The site on this bacterial cobalamin-binding protein poses a mixed chemical problem: exposed hydrophobic side chains lie among acidic ones, on helices and the loops beside them. A binder has to cover the greasy surface while leaving the charged groups with water or a polar partner. Here a 94-residue minibinder meets the site with four strands. All structures and outcomes below are computed, and none comes from an experiment.

Target sequence: MVTEDLKELLSNLKEKDVYNVVRKMIDDGKSPREILKECQSGMRIIGERYKNGEYFVADMMYAGEIMRNVMDILKPFMSTSGEIEEIGTVVIGTVKGDIHDLGKDVVSITLQGNGFKVVDLGVDVPAEKFVKAIKENKPQIVGMSVFLTSCFPSVENIVKAINDAGLHEFIKIMIGGAPVTDYVAQQTGCDFYGKDAASALDFSLKVISNKL

Starting binder: SRTRRLLINRRPGPFGEDLLVVLLRRDDDGRLSIFEARREPDADGRWSHSSTEYVLDAPVSAAELDALVAEITDPALTLDEIEARIEAFVDRVQ

Predicted starting complex, target first:
């Protein structure tokens, strides 16, 4: 093994060294699950550095890209029997009437890098598409992104549709975006206001750990 | 169909490595968003950082997106030149 561990290399965004260590761990017979567990530890350190201002949005997006490439390296060594199990599923989308997806993409990358399956519905997503995705994917978390305050009624419509379908008791709904506050989350019936990608990740990890 | 391109641009700077991340997303209707996030270390061990988002009203073809990506992935470009080329592209298509 190289002199630095995978967790530390990833936390310092040492891209090339991360890929080299991952490949060596595979060659040494480590399972993709073991490798990803070390990556998750590194991503948690990155998330803390983002929360405390040491790392910034550019660093988070870089970390996400590194994790995407790690997953590509691991893919040929995963069996079709599903040797790697996602720790949870998140359905995420930008609400109807809004096409901004910056914050959503950062959240998606962060969650994917931490072992979540992310079902990204895109932008301008109507209530029925959220409900369909929840039924099909059985997520633990649903995330909504909104940048335009004129689209807050769309958030309300989506939450109402989830409630009317009897689905809210099985999921947690988080909302984020520049104009969102705790008050907006409360008034629209969402369960959590994700101020940033780090808080969205922390909430999602808590949801998953409470169900296991 | 929807297309996503994430570009990582690192360059040496006077106080360490400068980073520019560019995220390009094109939806099914050809609407393009471009997000730039930049981080540079300073002499005091602090960071300067900035971000810019462009959301284009006019549709952009897949070929136009590919041409932009090819242009801004030139390793000889500075981060300022990459940003300038993105801004020029946005001005041309709006």
């Amino acid at each position: 093994m190289v002199t630095e561990d995978l967790k530390e290399l990833l936390s310092n965004l040492k891209e090339k060294d991360v890929y080299n260590v991952v490949r060596k761990m595979i060659d040494d017979g480590k399972s993709p699950r073991e490798i990803l567990k070390e990556c998750q530890s590194g991503m948690r350190i990155i998330g803390e550095r983002y929360k405390n201002g040491e790392y910034f949005v550019a660093d988070m997006m870089y970390a996400g890209e590194i994790m995407r490439n790690v997953m590509d390296i691991l893919k040929p060594f995963m069996s079709t029997s599903g040797e790697i199990e996602e720790i949870g599923t998140v359905v995420i989308g930008t609400v109807k009437g809004d096409i901004h997806d910056l914050g959503k993409d950062v959240v998606s990358i962060t969650l994917q890098g931490n072992g979540f399956k992310v079902v990204d519905l895109g932008v301008d997503v109507p209530a029925e598409k959220f409900v369909k995705a929840i039924k099909e994917n059985k997520p633990q978390i649903v995330g909504m992104s909104v940048f335009l305050t004129s689209c807050f009624p769309s958030v309300e419509n989506i939450v109402k549709a989830i409630n009317d379908a009897g689905l809210h008791e099985f999921i947690k709904i988080m909302i984020g975006g520049a104009p969102v506050t705790d008050y907006v989350a409360q008034q629209t019936g969402c369960d959590f206001y994700g101020k940033d990608a780090a808080s969205a990740l922390d909430f999602s990890l808590k949801v998953i750990s409470n169900k296991l | 169909s929807r297309t996503r391109r994430l570009l990582i641009n690192r360059r040496p700077g006077p106080f360490g490595e400068d980073l520019l991340v560019v995220l390009l997303r094109r939806d099914d209707d050809g609407r393009l968003s471009i997000f730039e996030a930049r981080r540079e270390p300073d002499a005091d061990g602090r960071w300067s950082h900035s971000s810019t988002e462009y959301v284009l009203d006019a549709p952009v073809s897949a070929a136009e997106l590919d041409a932009l990506v090819a242009e801004i992935t030139d390793p000889a470009l500075t981060l300022d030149e990459i940003e300038a080329r993105i801004e020029a592209f946005v001005d041309r298509v709006q």

Each design is compared with the parent sequence, meaning the best one so far.

## Design 1: positions 6 and 9

Where does a binder with leucine 6 to serine and asparagine 9 to leucine stand relative to the parent sequence?

Prediction: Behind it. In the parent, binder Leu6 on strand 1 rests against target Glu65, while Asn9 has no steady partner. The variant cannot be placed reliably on the target. Serine may be too small to replace leucine's packing, but the two mutations are not tested separately.

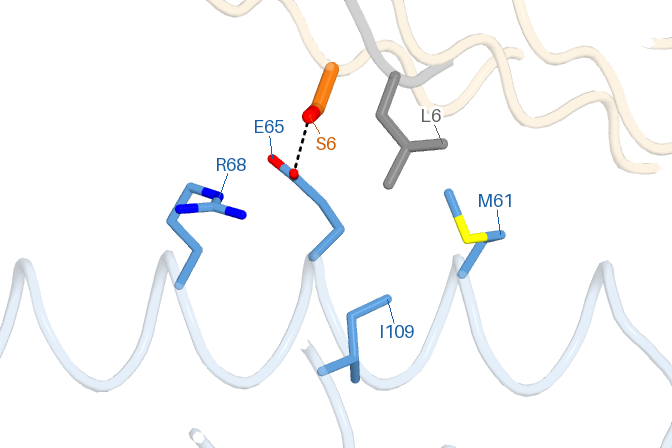
Leucine 6 to serine, with the old side chain gray, the new one orange, and target Met61, Glu65, Arg68 and Ile109 blue. In every panel, a dashed line is a polar contact in that particular model; only those that persist from model to model count as bonds in the text.

## Design 2: positions 35 and 55

Do phenylalanine 35 to tyrosine and valine 55 to alanine together enhance affinity, reduce it or leave it alone?

Prediction: They reduce it. Binder Phe35 on strand 3 lies against target Val57, Met61 and Leu102, and binder Val55 on strand 4 touches target Ile99. No dependable binding arrangement emerges for the variant. A hydroxyl in a greasy patch could be costly, as could the shorter side chain at 55.

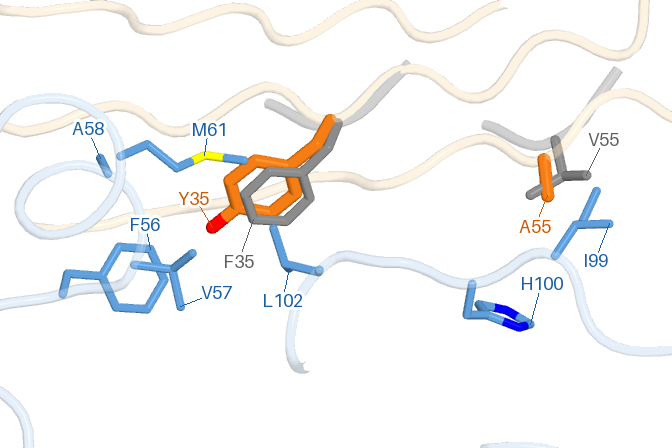
Phenylalanine 35 to tyrosine and valine 55 to alanine, with target Val57, Met61, Ile99 and Leu102.

## Design 3: position 10

Would arginine 10 to aspartate be preferred over the parent sequence?

Prediction: No, the parent is expected to bind better. Its Arg10, on strand 1, forms a salt bridge with target Glu15 and both packs against and hydrogen-bonds to target Tyr62. The variant's position on the target is uncertain, but aspartate plausibly replaces attraction to Glu15 with repulsion.

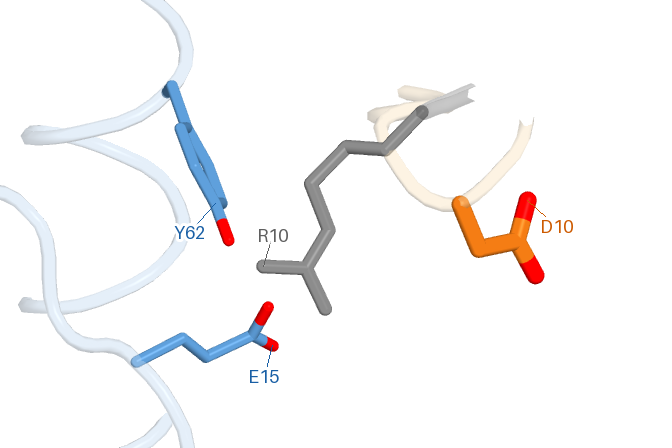
Arginine 10 to aspartate, laid onto the parent's pose, with target Glu15 and Tyr62.

## Design 4: position 25

Is there any binding benefit from arginine 25 to serine?

Prediction: Yes, a computed benefit. Binder Arg25 on strand 2 forms salt bridges with target Asp101 and Asp105, but also sits near the positive target Lys104. Serine only grazes the two aspartates, while binder Arg2 and Arg4 gain salt bridges to target Asp101 and Asp120, respectively. Less repulsion and these new pairings may outweigh the losses, which include binder Arg39's packing against target Asp59. Ser25 is carried forward.

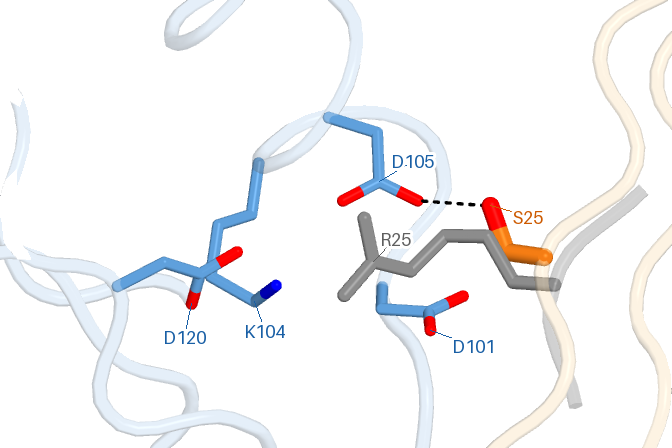
Arginine 25 to serine, with target Asp101, Lys104, Asp105 and Asp120.

## Design 5: positions 49 and 55

Does binding rise after histidine 49 to glycine and valine 55 to tyrosine?

Prediction: Yes, modelled binding rises. On binder strand 4, glycine gives up most of His49's contact with target Phe56. Val55 has no steady contact in this parent, whereas tyrosine reaches target His100 and Leu102. Binder Trp47 also gains contacts with target Gly53 and Tyr55, and binder Arg10 recovers its salt bridge to target Glu15. The larger ring may cover more surface, though neither mutation can be credited alone. Both join the parent sequence.

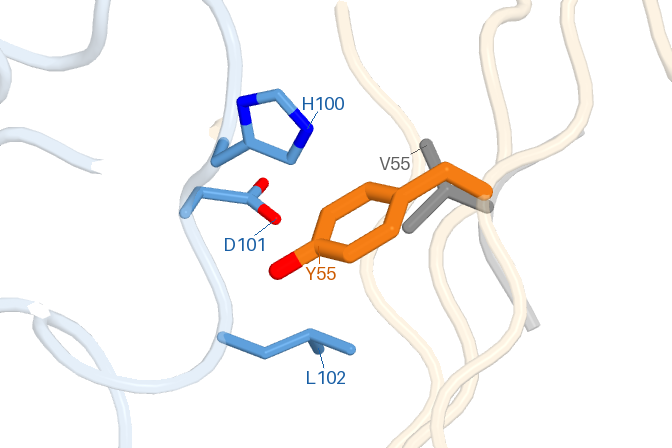
Valine 55 to tyrosine, with target His100, Asp101 and Leu102.

## Design 6: positions 4 and 35

Is binding lower or higher after arginine 4 to alanine and phenylalanine 35 to valine?

Prediction: Much lower. In this parent, binder Arg4 on strand 1 forms a salt bridge with target Asp105, and binder Phe35 nestles among target Met61, Leu102 and Val106. The variant yields no trustworthy complex. Losing the charge, the large hydrophobic ring or both could be responsible.

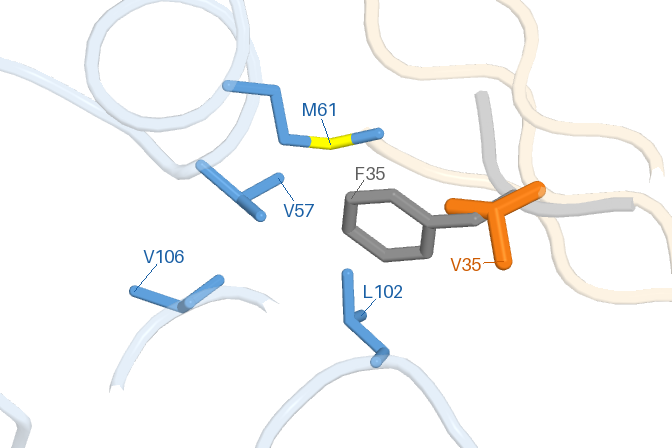
Phenylalanine 35 to valine, with target Val57, Met61, Leu102 and Val106.

## Design 7: position 47

Where does tryptophan 47 to proline leave the binder relative to the parent sequence?

Prediction: About level. Binder Trp47 on strand 4 hydrogen-bonds to the backbone of target Gly53 and Glu54 and lies along target Glu54, Tyr55 and Phe56. Proline keeps only the packing with Glu54 and Phe56. Elsewhere, binder Ser25 switches its hydrogen bond from target Asp105 to Asp101, and binder Arg39 gains packing against target Asp59. These shifts may compensate, or tryptophan's hydrogen bonds may add little. The parent keeps Trp47.

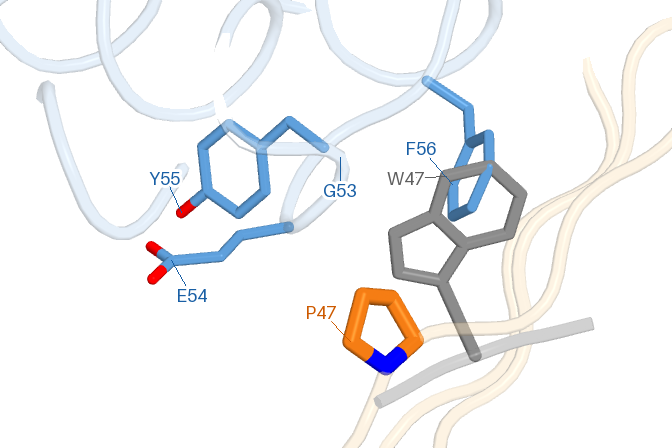
Tryptophan 47 to proline, with target Gly53, Glu54, Tyr55 and Phe56.

## Design 8: position 8

Is isoleucine 8 to methionine affinity-enhancing, affinity-reducing or neutral?

Prediction: Affinity-reducing. Both side chains reach from binder strand 1 to target Tyr62 and Glu65, so the contacts do not explain the drop. One possibility is that branched isoleucine suits a strand better and holds its shape more firmly than flexible methionine.

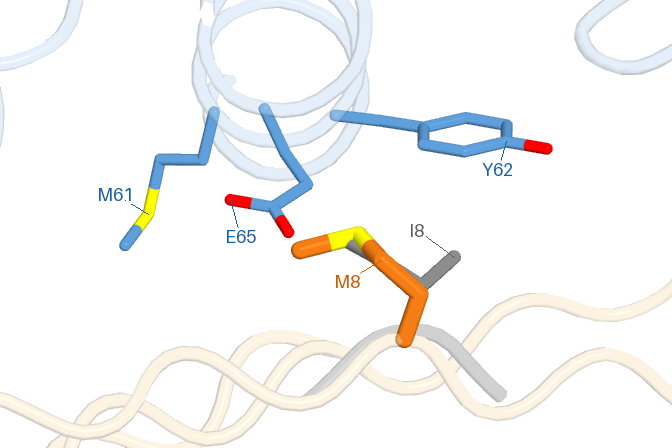
Isoleucine 8 to methionine, with target Met61, Tyr62 and Glu65.

## Design 9: position 10

Would arginine 10 to isoleucine be preferred for engaging the target?

Prediction: No, neither version is expected to bind better. Isoleucine loses the salt bridge to target Glu15 and the hydrogen bond to target Tyr62, yet still leans on that tyrosine. Read alongside the aspartate design, this suggests that positive charge is optional here, provided packing remains and no acid faces Glu15. Arg10 stays.

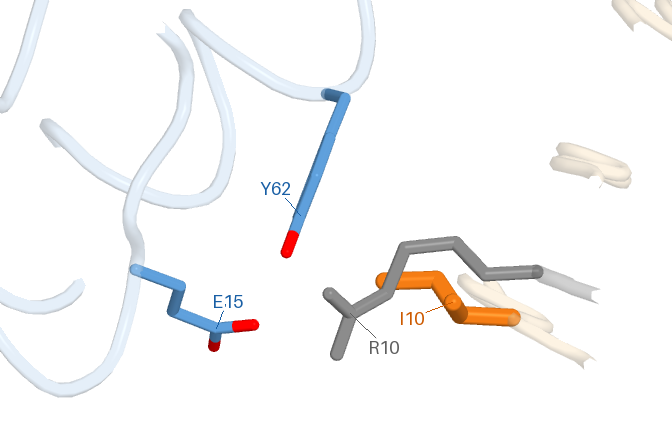
Arginine 10 to isoleucine, with target Glu15 and Tyr62.

## Design 10: position 27

Does aspartate 27 to glutamine bring any binding benefit?

Prediction: Yes, a modelled benefit. Binder Asp27 on strand 2 has no lasting target contact, whereas glutamine hydrogen-bonds to target Asp101. A longer, neutral amide probably suits this acidic neighbour better than another carboxylate. Binder Leu23 also shifts from target Asp105 to Leu102, and binder Arg31 settles against target Ile99. Gln27 is carried forward.

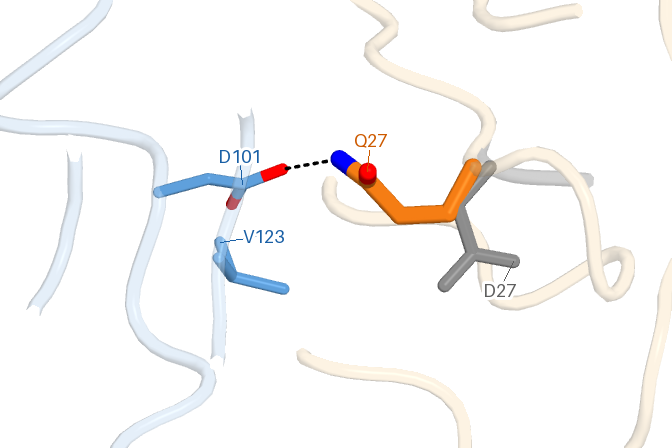
Aspartate 27 to glutamine, with target Asp101 and Val123.

## Design 11: position 39

Does binding rise after arginine 39 to histidine?

Prediction: No, computed binding falls sharply. Both residues touch target Phe56 from binder strand 3, but arginine's salt bridge to target Asp59 becomes a hydrogen bond. Histidine is shorter and mostly uncharged at neutral pH, so the lost charge pairing is the likely cost.

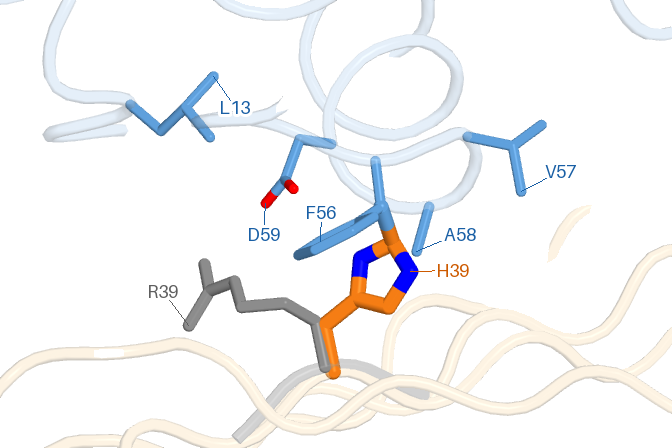
Arginine 39 to histidine, with target Phe56, Ala58 and Asp59.

## Design 12: position 8

Is binding lower or higher after isoleucine 8 to tyrosine?

Prediction: Far lower. Tyrosine keeps isoleucine's contacts with target Tyr62 and Glu65 and adds packing and a hydrogen bond to target Glu15, so the contacts alone do not account for the result. As with methionine, the position seems to prefer a compact, branched shape.

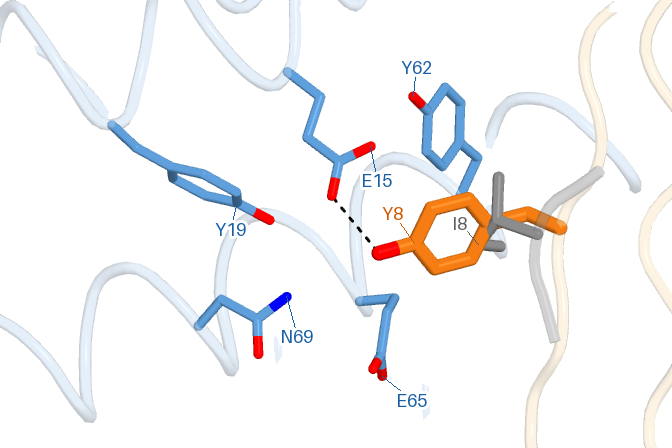
Isoleucine 8 to tyrosine, with target Glu15, Tyr62 and Glu65.

## Design 13: positions 31 and 49

Where does a binder with arginine 31 to valine and glycine 49 to phenylalanine stand against the parent sequence?

Prediction: Far behind. Binder Arg31 on strand 3 lies against target Ile99, which valine scarcely reaches. Binder Gly49 only brushes target Phe56, while phenylalanine presses on both Phe56 and Val57, and binder Leu19 loses contact with target Asp59. Lost reach at 31 or added bulk at 49 could each contribute.

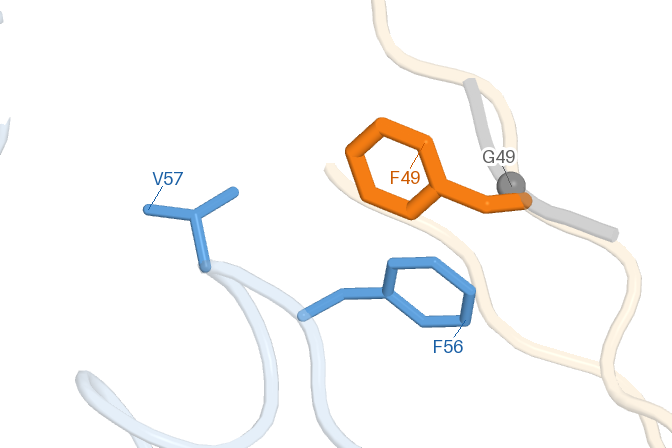
Glycine 49 to phenylalanine, with target Phe56 and Val57.

## Design 14: position 6

Is there any binding benefit from leucine 6 to phenylalanine?

Prediction: None, and it is expected to be a large liability. Binder Leu6 spans target Glu65 and Ile109. Phenylalanine keeps Glu65 but trades Ile109 for target Met61, and binder Leu23 loses contact with target Leu102. The rigid ring may upset the fit of the neighbouring hydrophobic residues.

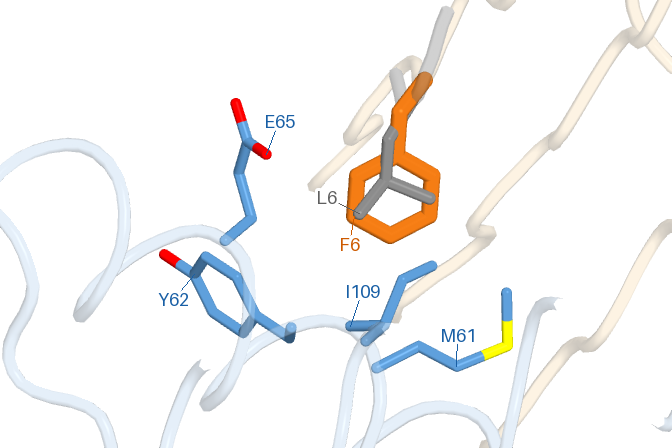
Leucine 6 to phenylalanine, with target Met61, Tyr62, Glu65 and Ile109.

## Design 15: position 37

Does binding rise after alanine 37 to isoleucine?

Prediction: No, modelled binding falls. Binder Ala37 on strand 3 touches only target Ala58. Isoleucine adds target Phe56, Val57 and Met61, but binder Phe35 loses its own contacts with Val57 and Met61. The larger side chain appears to compete with its neighbour for the same surface.

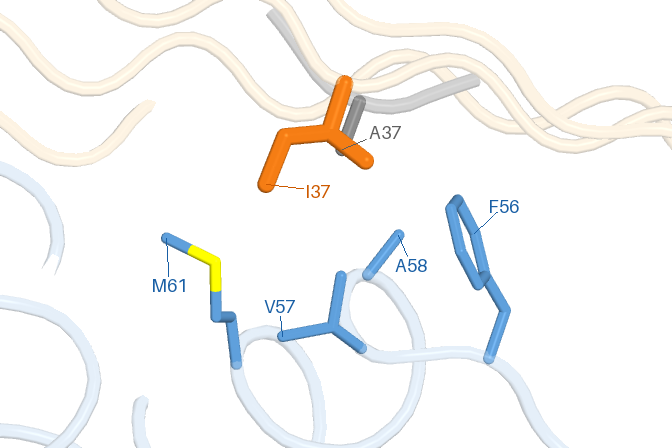
Alanine 37 to isoleucine, with target Phe56, Val57, Ala58 and Met61.

## What this target wants

The best overall is design 10, predicted to bind far better than the start. It carries arginine 25 to serine, aspartate 27 to glutamine, histidine 49 to glycine and valine 55 to tyrosine.

Its sequence: SRTRRLLINRRPGPFGEDLLVVLLSRQDDGRLSIFEARREPDADGRWSGSSTEYYLDAPVSAAELDALVAEITDPALTLDEIEARIEAFVDRVQ

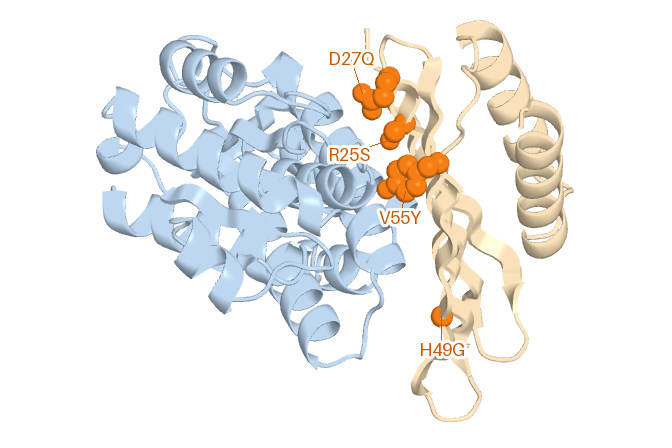
The whole final complex, with the target pale blue, the binder pale orange and side chains that differ from the start as orange spheres.

The predictions favor a closely fitted hydrophobic centre. Binder Leu6, Ile8, Leu19, Val21, Leu23, Phe35 and Ala37 cover the target helices around Ala58, Met61, Tyr62, Leu102 and Ile109. Shape seems to matter more than added contact: aromatic rings at 6 or 8, methionine at 8 and isoleucine at 37 are all disfavored. Both designs that replace Phe35 also fall behind, though each carries a second mutation.

Around that centre, the target's acids call for different partners. The predictions favor positive Arg39 on the binder opposite target Asp59, but neutral hydrogen-bonding Ser25 and Gln27 opposite target Asp105 and Asp101. Binder position 10 accepts arginine or isoleucine against target Tyr62, while aspartate is best avoided.

At the binder's edges, position 47 tolerates tryptophan or proline. On the evidence of paired mutations only, the predictions favor a long side chain at 31, minimal bulk at 49, and a tyrosine at 55 that reaches target His100 and Leu102.